The binder covers a patch of glutamyl-tRNA(Gln) amidotransferase subunit A, from Gammaproteobacteria, that is part helix and part loop. The helices present a tyrosine and aliphatic side chains among charged and polar ones, while the loops offer a phenylalanine, an arginine and a run of serines.

Target sequence: MNIISQSVRKGSGKLKVMVKDTIDIQGLKTIAGSRALLGVEPAQDDAEVVKNILKADCEITAKTNLHELAFGITGINHAFGTPVNPKYPELIPGGSSSGSAAAIAAKQADFTLGTDTGGSIRMPAACCGVYGLKPTFGRVSRKGVYPSSSSLDCVGPFTSSVEMIEKAMQIIDPTFKPTECTSAPKLAVLDVKADDIIWNCIRQALQKANLQTTLEKVEHFEAAFDAGMQIINYENWQAFGELTQTGLIGSDVNNRLLKAAETTLDQVKQAEIVRQQLTQELDALLEKYDALILPTLPQIPPKVTEAENTVAFLNLTGLVRPFNLSGHPAISVPLETSEGLPVGLQIVSKHQKDEQLCAIAKFCVDAMQ

The starting design is a 69-residue minibinder that meets this surface with its opening loop, helix 1 and helix 3.

Starting sequence: MTDDLDFDSPSFQRHAAAALANDDRYGDRIAEIAGDSARLRAFLYTAVTLARAAGREDEFEELLRELER

A model of the two together, with the target as the first chain:
Amino acid sequence: MNIISQSVRKGSGKLKVMVKDTIDIQGLKTIAGSRALLGVEPAQDDAEVVKNILKADCEITAKTNLHELAFGITGINHAFGTPVNPKYPELIPGGSSSGSAAAIAAKQADFTLGTDTGGSIRMPAACCGVYGLKPTFGRVSRKGVYPSSSSLDCVGPFTSSVEMIEKAMQIIDPTFKPTECTSAPKLAVLDVKADDIIWNCIRQALQKANLQTTLEKVEHFEAAFDAGMQIINYENWQAFGELTQTGLIGSDVNNRLLKAAETTLDQVKQAEIVRQQLTQELDALLEKYDALILPTLPQIPPKVTEAENTVAFLNLTGLVRPFNLSGHPAISVPLETSEGLPVGLQIVSKHQKDEQLCAIAKFCVDAMQ
Amino acid sequence: MTDDLDFDSPSFQRHAAAALANDDRYGDRIAEIAGDSARLRAFLYTAVTLARAAGREDEFEELLRELER
């Protein structure tokens, strides 16, 4: 199934945990799904999230596979094999945290950790039909996580339930204190483009739950996709660009890195301005609403056989990438169409209200049943 | 096209602080230089961001060492 990069046996607790192979475990190589990194030295220390897991009642059982260098959205990895999507074997698992999402869908762990620079938790969560949370930017430590510098990236959990999302968050962030949502939240549905099959599934779920919603438009939403792309491009070129000299990076990621090298100073300046504009707009909306609702993905995930040219599908991240730019916490909740196909319901809350986000997600999931 | 980043914006200052806390190379160093000044922290975050984008990170490193002396 190509889920596991490296088998691990660290800790002795009851919760079985796996972590994406961009996250350091002392004594193990962090190879990020790339042959270019096979020669690196073993990590000298555990990532901070790994230290927190090992202090809790957990056992780490694997480092998980991923889209190479965390720089892809399909989860396809020709060098180490593509994780099979356990619930939807013909569909992409999503990326870059493909192994972490697939492991939960295959019931191989109680929770897994991934990273999300441009949707890399929420994409595979939606594809594999599991819960995935991108926490508030800066809330969960990235010490010992590659790339070492990022203005977009968050570490977050995949699970089979919101309750386990909360438990995983308490473990990796000791300041996380679960809360309750005892009355119907005030929800905005964002006016964004997605296929009718996606919106029909989401509208039916909201109607079944008897949740009142108001339609809202975000002026800077489309510009934020482009801005997020510019920033991840320049940051990944800084982090991994020298590896293109090895000849060992797979062609899709290598070509994307070479294109990222062309990012100009003016593009970075403009992208930072868009970040400010989007963040201010979303903050203002979240003074009026408890949470924002939109699809995680604008379409049903493509089949693995259709997604060989992974760059052609970068637009699949149009609904997730803006929240990396703004830093707001976002959770993907798994739904299914009447035909049994995966749909992600994305819920977004205020900065540093990750607890309320989880409580709202639980309220919504309970109401949909 | 506007080049106006607002270094007094609370949302920008929040972002800059979070990004620097995640930056193993410069995070602690900039925090020490900026002290309690959220505005200076946001300015230095912008400076390192633009220096990296321009391929001039070595020049930023030299400046930072001067500020640390």

All the structures and binding effects described here are computed, and none has been measured. Each step makes one or more swaps in the reference, meaning the best design so far. Residues numbered above 69 always belong to the target, and the others named here belong to the binder.

## Step 1: Positions 22, 48 and 49

On helix 1, N22 only grazes the target's loops around R142. On helix 3, V48 has no lasting contact and T49 rests against Y234. What happens with N22Q, V48L and T49V?

Result: The variant scores above the starting design and becomes the reference. Q22 hydrogen-bonds to R142 and the backbone of S150, probably because its extra methylene brings the amide within reach. L48 stays off the target, and V49 just brushes Y234 and V268. Elsewhere, D4 gains a salt bridge to K269, while Y45 loses its hydrogen bond to E272. The three swaps share the credit.

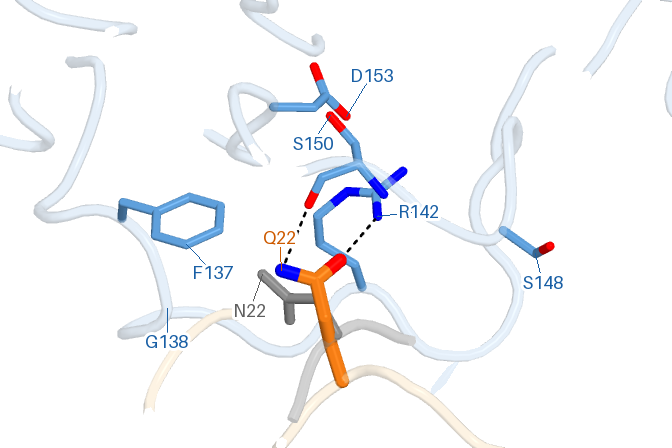
N22Q near target residues R142 and S150, with the old side chain gray, the new one orange and the target's residues blue. Only one of the repeated predictions is pictured each time, with dashes for its possible hydrogen bonds; a bond that most other predictions lack is treated as absent in the text.

## Step 2: Positions 11 and 18

Two small residues of helix 1 touch the target, S11 at T279 and A18 at F137. How does the design respond to S11H and A18L?

Result: The pair is predicted to diminish binding greatly and is dropped. H11 contacts T279, Q280 and D283, hydrogen-bonding to the last, and L18 remains on F137. However, Q22 loses its bond to the S150 backbone. The added bulk may keep helix 1 from seating well.

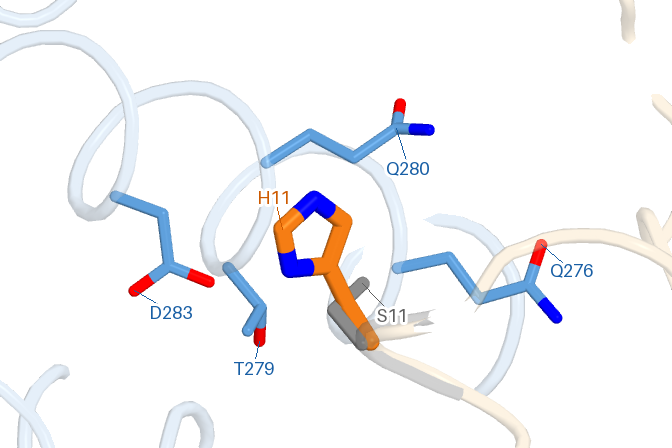
S11H beside target residues T279, Q280 and D283.

## Step 3: Position 14

R14, on helix 1, forms a salt bridge with D283 and lies against H351, to which it also hydrogen-bonds. What does R14Q do?

Result: This swap is predicted to boost binding and joins the reference. Q14 has no stable partner on the target. S11 exchanges its T279 contact for a hydrogen bond to D283, and the bridge from D4 to K269 disappears. These contacts do not readily explain the gain.

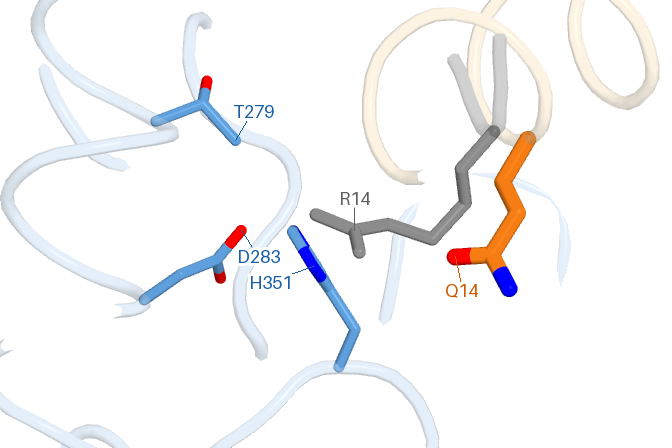
R14Q with target residues T279, D283 and H351.

## Step 4: Positions 5 and 46

In the opening loop, L5 lies against E272, I273 and Q276, while T46 on helix 3 makes no consistent contact. How do L5F and T46I fare?

Result: The variant scores above the reference, so both swaps are carried forward. F5 covers E272 and I273, I46 reaches E272, and D4 touches I273 and regains its bridge to K269. Larger nonpolar groups plausibly fit this target helix better, since even glutamate has a hydrocarbon stem to lean on.

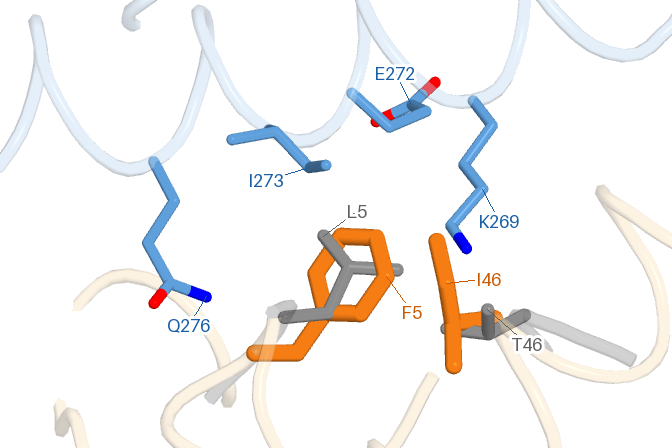
L5F and T46I with target residues K269, E272, I273 and Q276.

## Step 5: Positions 6, 12 and 15

The backbone of loop residue D6 hydrogen-bonds to Q276. On helix 1, F12 skims Q276, and H15 nestles among F137, S151 and R275. What follows from D6T, F12A and H15D?

Result: The design scores far below the reference and is set aside. It cannot be placed reliably on the target, so its contacts are unknown. Removing two rings and putting a carboxylate beside F137 could be costly, but no single swap can be blamed.

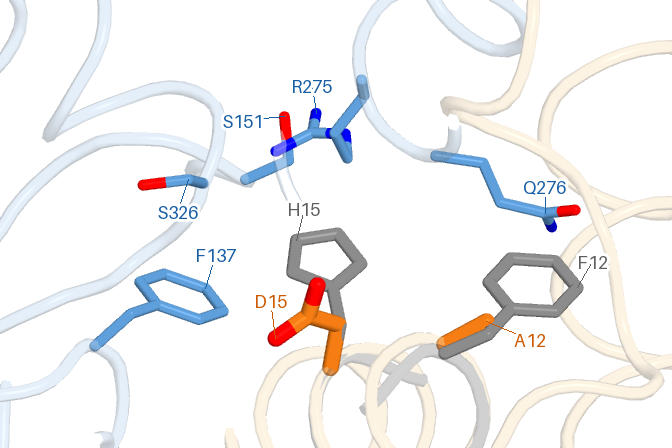
H15D and F12A laid onto the reference pose, near target residues F137, S151, R275 and Q276.

## Step 6: Positions 9 and 24

S9 and D24 both sit in binder loops, the first lightly touching Q280 and the second without a regular target partner. What is the effect of S9N and D24P?

Result: Together they are predicted to diminish binding sharply, and the reference stands. No dependable bound arrangement emerges. Proline restricts the backbone and might distort the loop after helix 1, though this step cannot separate the swaps.

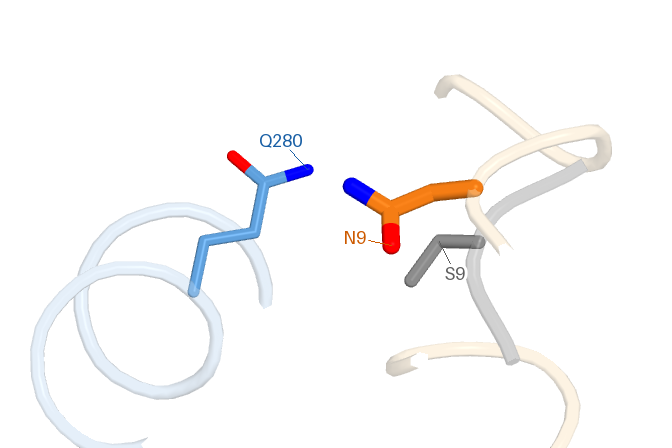
S9N laid onto the reference pose, beside target residue Q280.

## Step 7: Positions 5, 22 and 53

F5 rests on E272 and I273, and Q22 bonds to R142 and S150. On helix 3, A53 fits among Y234, L265 and V268, its backbone hydrogen-bonded to Y234. Where do F5I, Q22N and A53V leave the design?

Result: It scores below the reference and is not kept. I5 makes only glancing contact, and N22 touches R142 without either hydrogen bond. V53 keeps its neighbours but loses the bond to Y234, while A54 leaves L265. D4 and S11 also lose their polar links. Any of these losses could outweigh the contacts gained, such as a hydrogen bond from H15 to R275.

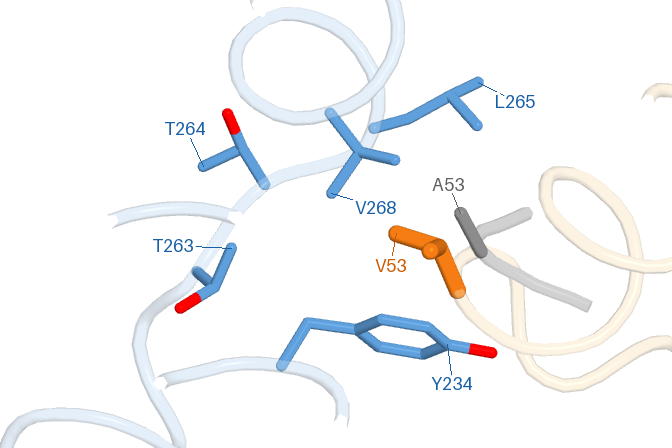
A53V among target residues Y234, L265 and V268.

## Step 8: Position 2

T2, near the start of the binder's opening loop, has no persistent contact with the target. Does T2L make a difference?

Result: The variant scores far below the reference, so threonine stays. L2 is no more engaged, although M1 now touches L265 and F5 reaches K269. The contacts leave so large a drop unexplained.

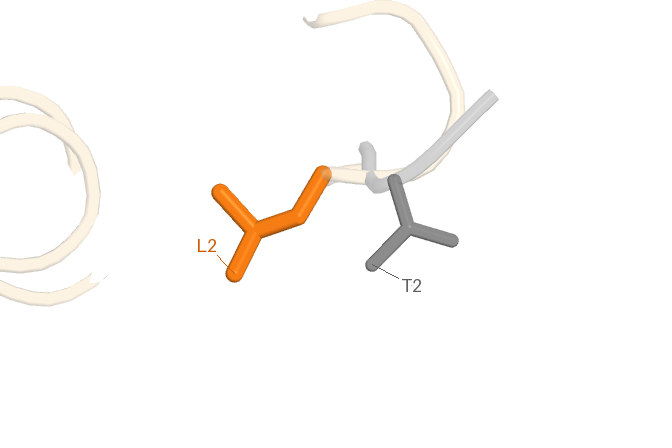
T2L with the old binder laid onto the new pose and no target residue close enough to draw.

## Step 9: Positions 15, 22 and 53

H15 sits against F137, S151 and R275, Q22 bonds to R142 and S150, and A53 meets Y234, L265 and V268. What if H15W accompanies Q22N and A53V?

Result: These swaps are predicted to diminish binding greatly, and none is retained. W15 keeps the same neighbours and adds a hydrogen bond to the S151 backbone. As in step 7, positions 22 and 53 lose their hydrogen bonds and A54 leaves L265. Those repeated losses probably contribute, leaving tryptophan's own effect uncertain.

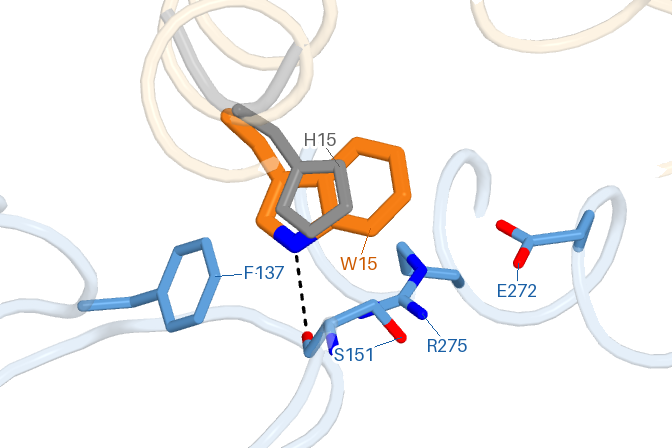
H15W with target residues F137, S151, E272 and R275.

## Step 10: Positions 4 and 9

In the opening loop, D4 forms a salt bridge with K269 and touches I273, while S9 grazes Q280. How do D4G and S9N compare?

Result: The design scores about level with the reference, which stays in place. G4 loses the bridge and scarcely meets I273, but N9 hydrogen-bonds to D283 and F5 reaches K269. Gains may offset losses. Since S9N is tolerated here, D24P becomes the likelier cause of the drop in step 6.

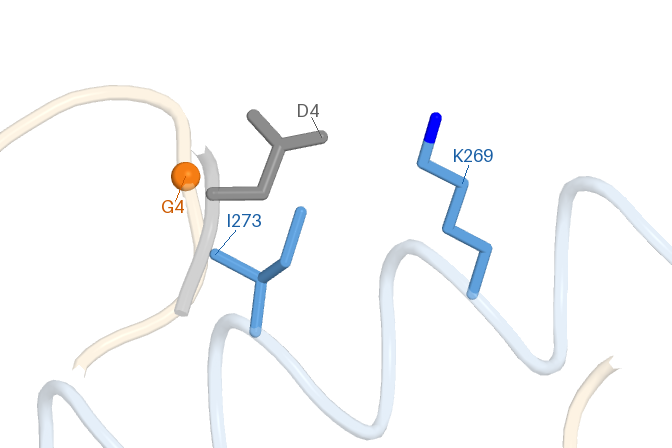
D4G beside target residues K269 and I273.

## Step 11: Positions 5, 19 and 53

F5 contacts E272 and I273, A19 on helix 1 touches F137, and A53 lies among Y234, L265 and V268. What comes of F5L, A19H and A53G?

Result: The combination scores below the reference and is discarded. L5 keeps both neighbours, and H19 adds contacts with S150 and S151 and a hydrogen bond to S149. G53 retains the backbone bond to Y234 but none of alanine's packing, while L50 leaves K269 and A54 leaves L265. A looser helix 3 is one plausible cause.

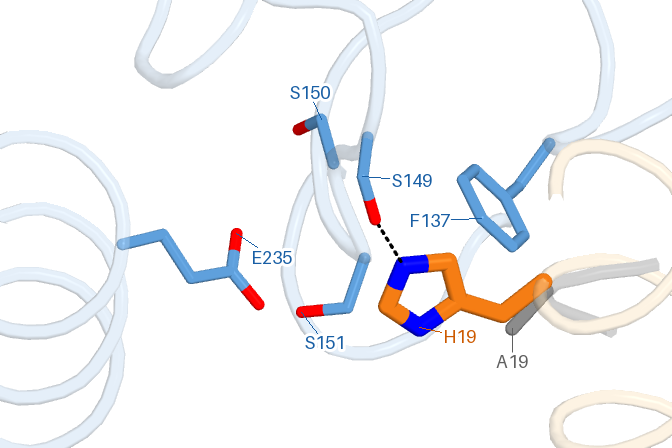
A19H near target residues F137, S149, S150 and S151.

## Step 12: Positions 22 and 53

Q22 hydrogen-bonds to R142 and S150, while A53 points its methyl group toward Y234, L265 and V268. What happens when Q22A shrinks one and A53F enlarges the other?

Result: The variant falls far below the reference, which is retained. A22 loses touch with the target. F53 extends to T263 and T264, but the binder shifts, L50 and A54 come off L265, and D4 loses its salt bridge. The ring may be too large for this spot, compounding the loss of the Q22 bonds.

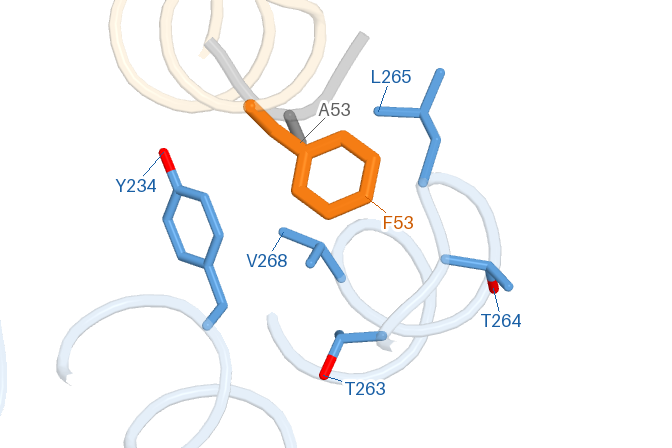
A53F with target residues Y234, T263, T264, L265 and V268.

## Step 13: Position 50

L50, on helix 3, leans on the target's L265 and K269. What does a negative charge do here, through L50E?

Result: The swap is predicted to diminish binding severely, so leucine remains. The variant has no trustworthy placement on the target. Glutamate could in principle pair with K269, but this position seems to need a nonpolar group against L265 and the lysine's hydrocarbon stem.

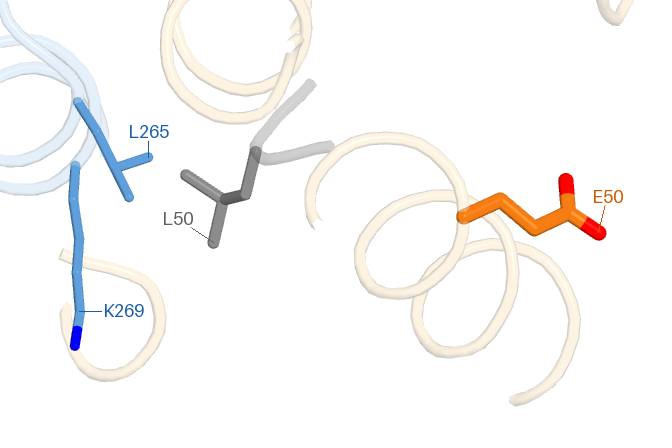
L50E laid onto the reference pose, beside target residues L265 and K269.

## Step 14: Position 38

A38 lies on helix 3 and makes no sustained target contact. How does A38G fare?

Result: Predicted binding is essentially unchanged, and the reference keeps its alanine. G38 also stays clear of the target. Glycine often destabilizes helices, but any such cost does not show here.

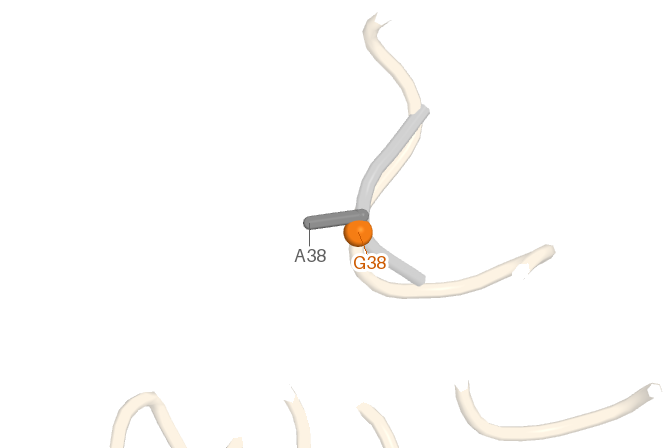
A38G, with no target residue near enough to draw.

## Step 15: Position 22

The amide-bearing Q22 of helix 1 hydrogen-bonds to R142 and the S150 backbone. What changes with Q22H?

Result: Histidine scores below glutamine and is not adopted. H22 rests on R142 but makes neither bond, and the bridge from D4 to K269 is lost. This lone swap suggests that glutamine's reach and hydrogen-bonding geometry suit these target loops.

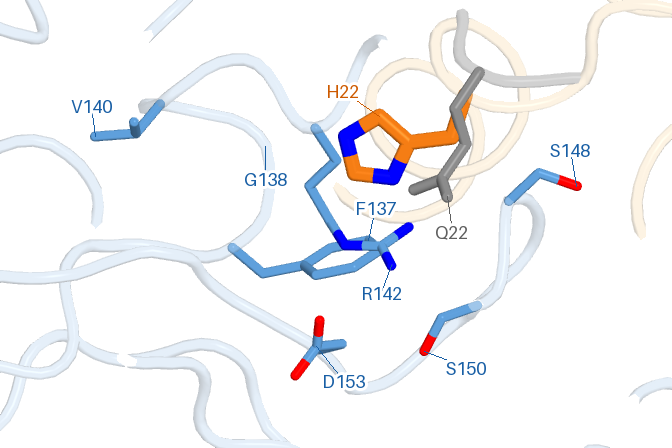
Q22H near target residues F137, R142, S148 and S150.

## Step 16: Position 5

The ring of F5, in the opening loop, lies across E272 and I273. What is the outcome of F5N?

Result: This swap is predicted to diminish binding, and F5 stays. N5 leaves both partners and merely brushes Q280. Among other rearrangements, D6 loses its backbone bond to Q276 and L50 leaves L265. A small polar side chain apparently cannot hold the loop against the target helix.

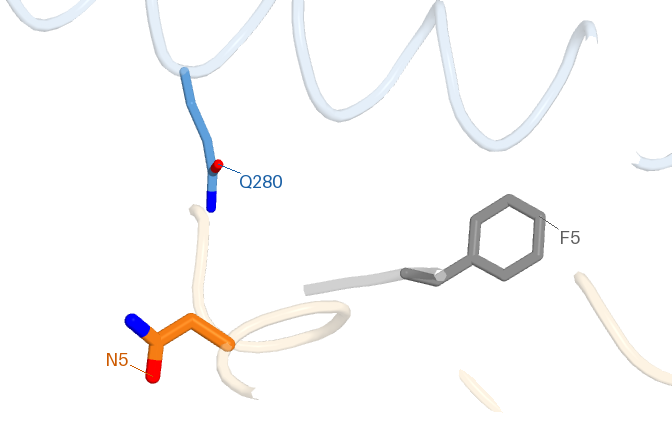
F5N near target residue Q280, with the old binder laid onto the new pose.

## Step 17: Positions 18 and 54

A18 on helix 1 touches F137, and A54 on helix 3 touches L265. How does the design take A18H and A54T?

Result: It scores far below the reference, and neither swap is kept. H18 contacts F137 and G138, and T54 stays on L265, which gains M1 as a neighbour but loses A53. Crowding is a reasonable guess, although here, as in step 2, position 18 does not change alone.

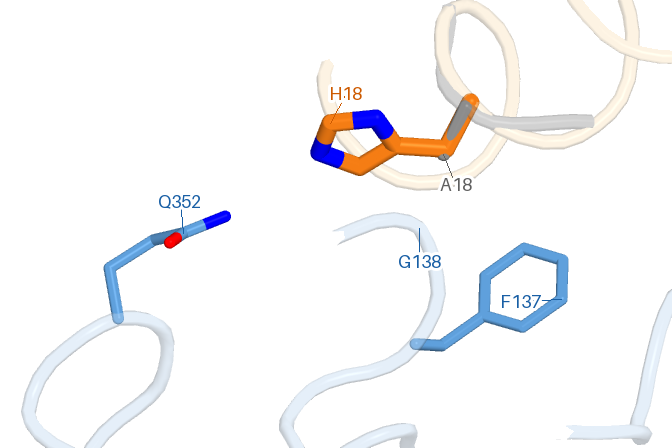
A18H with target residues F137, G138 and Q352.

## The best design

The best design is the reference from step 4, carrying L5F, R14Q, N22Q, T46I, V48L and T49V. It scores far above the start, and its interface is predicted with confidence.

Final sequence: MTDDFDFDSPSFQQHAAAALAQDDRYGDRIAEIAGDSARLRAFLYIALVLARAAGREDEFEELLRELER

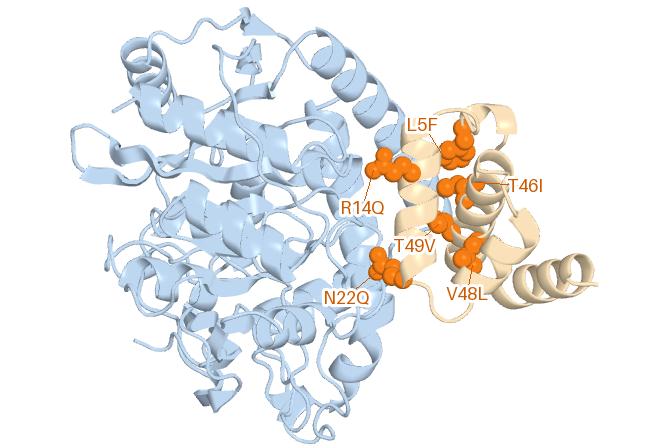
The final complex, with the target pale blue, the binder pale orange and side chains that differ from the start as orange spheres.

## What this target wants

Along the target helix from L265 to I273, the predictions favor nonpolar binder side chains. Single swaps support phenylalanine at 5 and leucine at 50 over the polar replacements tried. I46 and V49 both lie against E272 in the final design, though neither is tested alone. Alanine appears to suit 53 and 54, where helix 3 comes close to L265 and the backbones of R52 and A53 bond to Y234.

At the target's loops, the predictions favor glutamine at binder position 22, bonding to R142 and S150, with H15, A18 and A19 gathered around F137. Glutamine is preferred to arginine at 14, with S11 bonding to D283. The salt bridge from D4 to K269 looks replaceable.

The predictions argue against a negative charge at 50, a small polar residue at 5 and, for unclear reasons, leucine at 2. Combined swaps also caution against extra bulk at 18 or 53 and proline at 24. Added contacts alone are a poor guide, since several variants gain them and still score below the reference.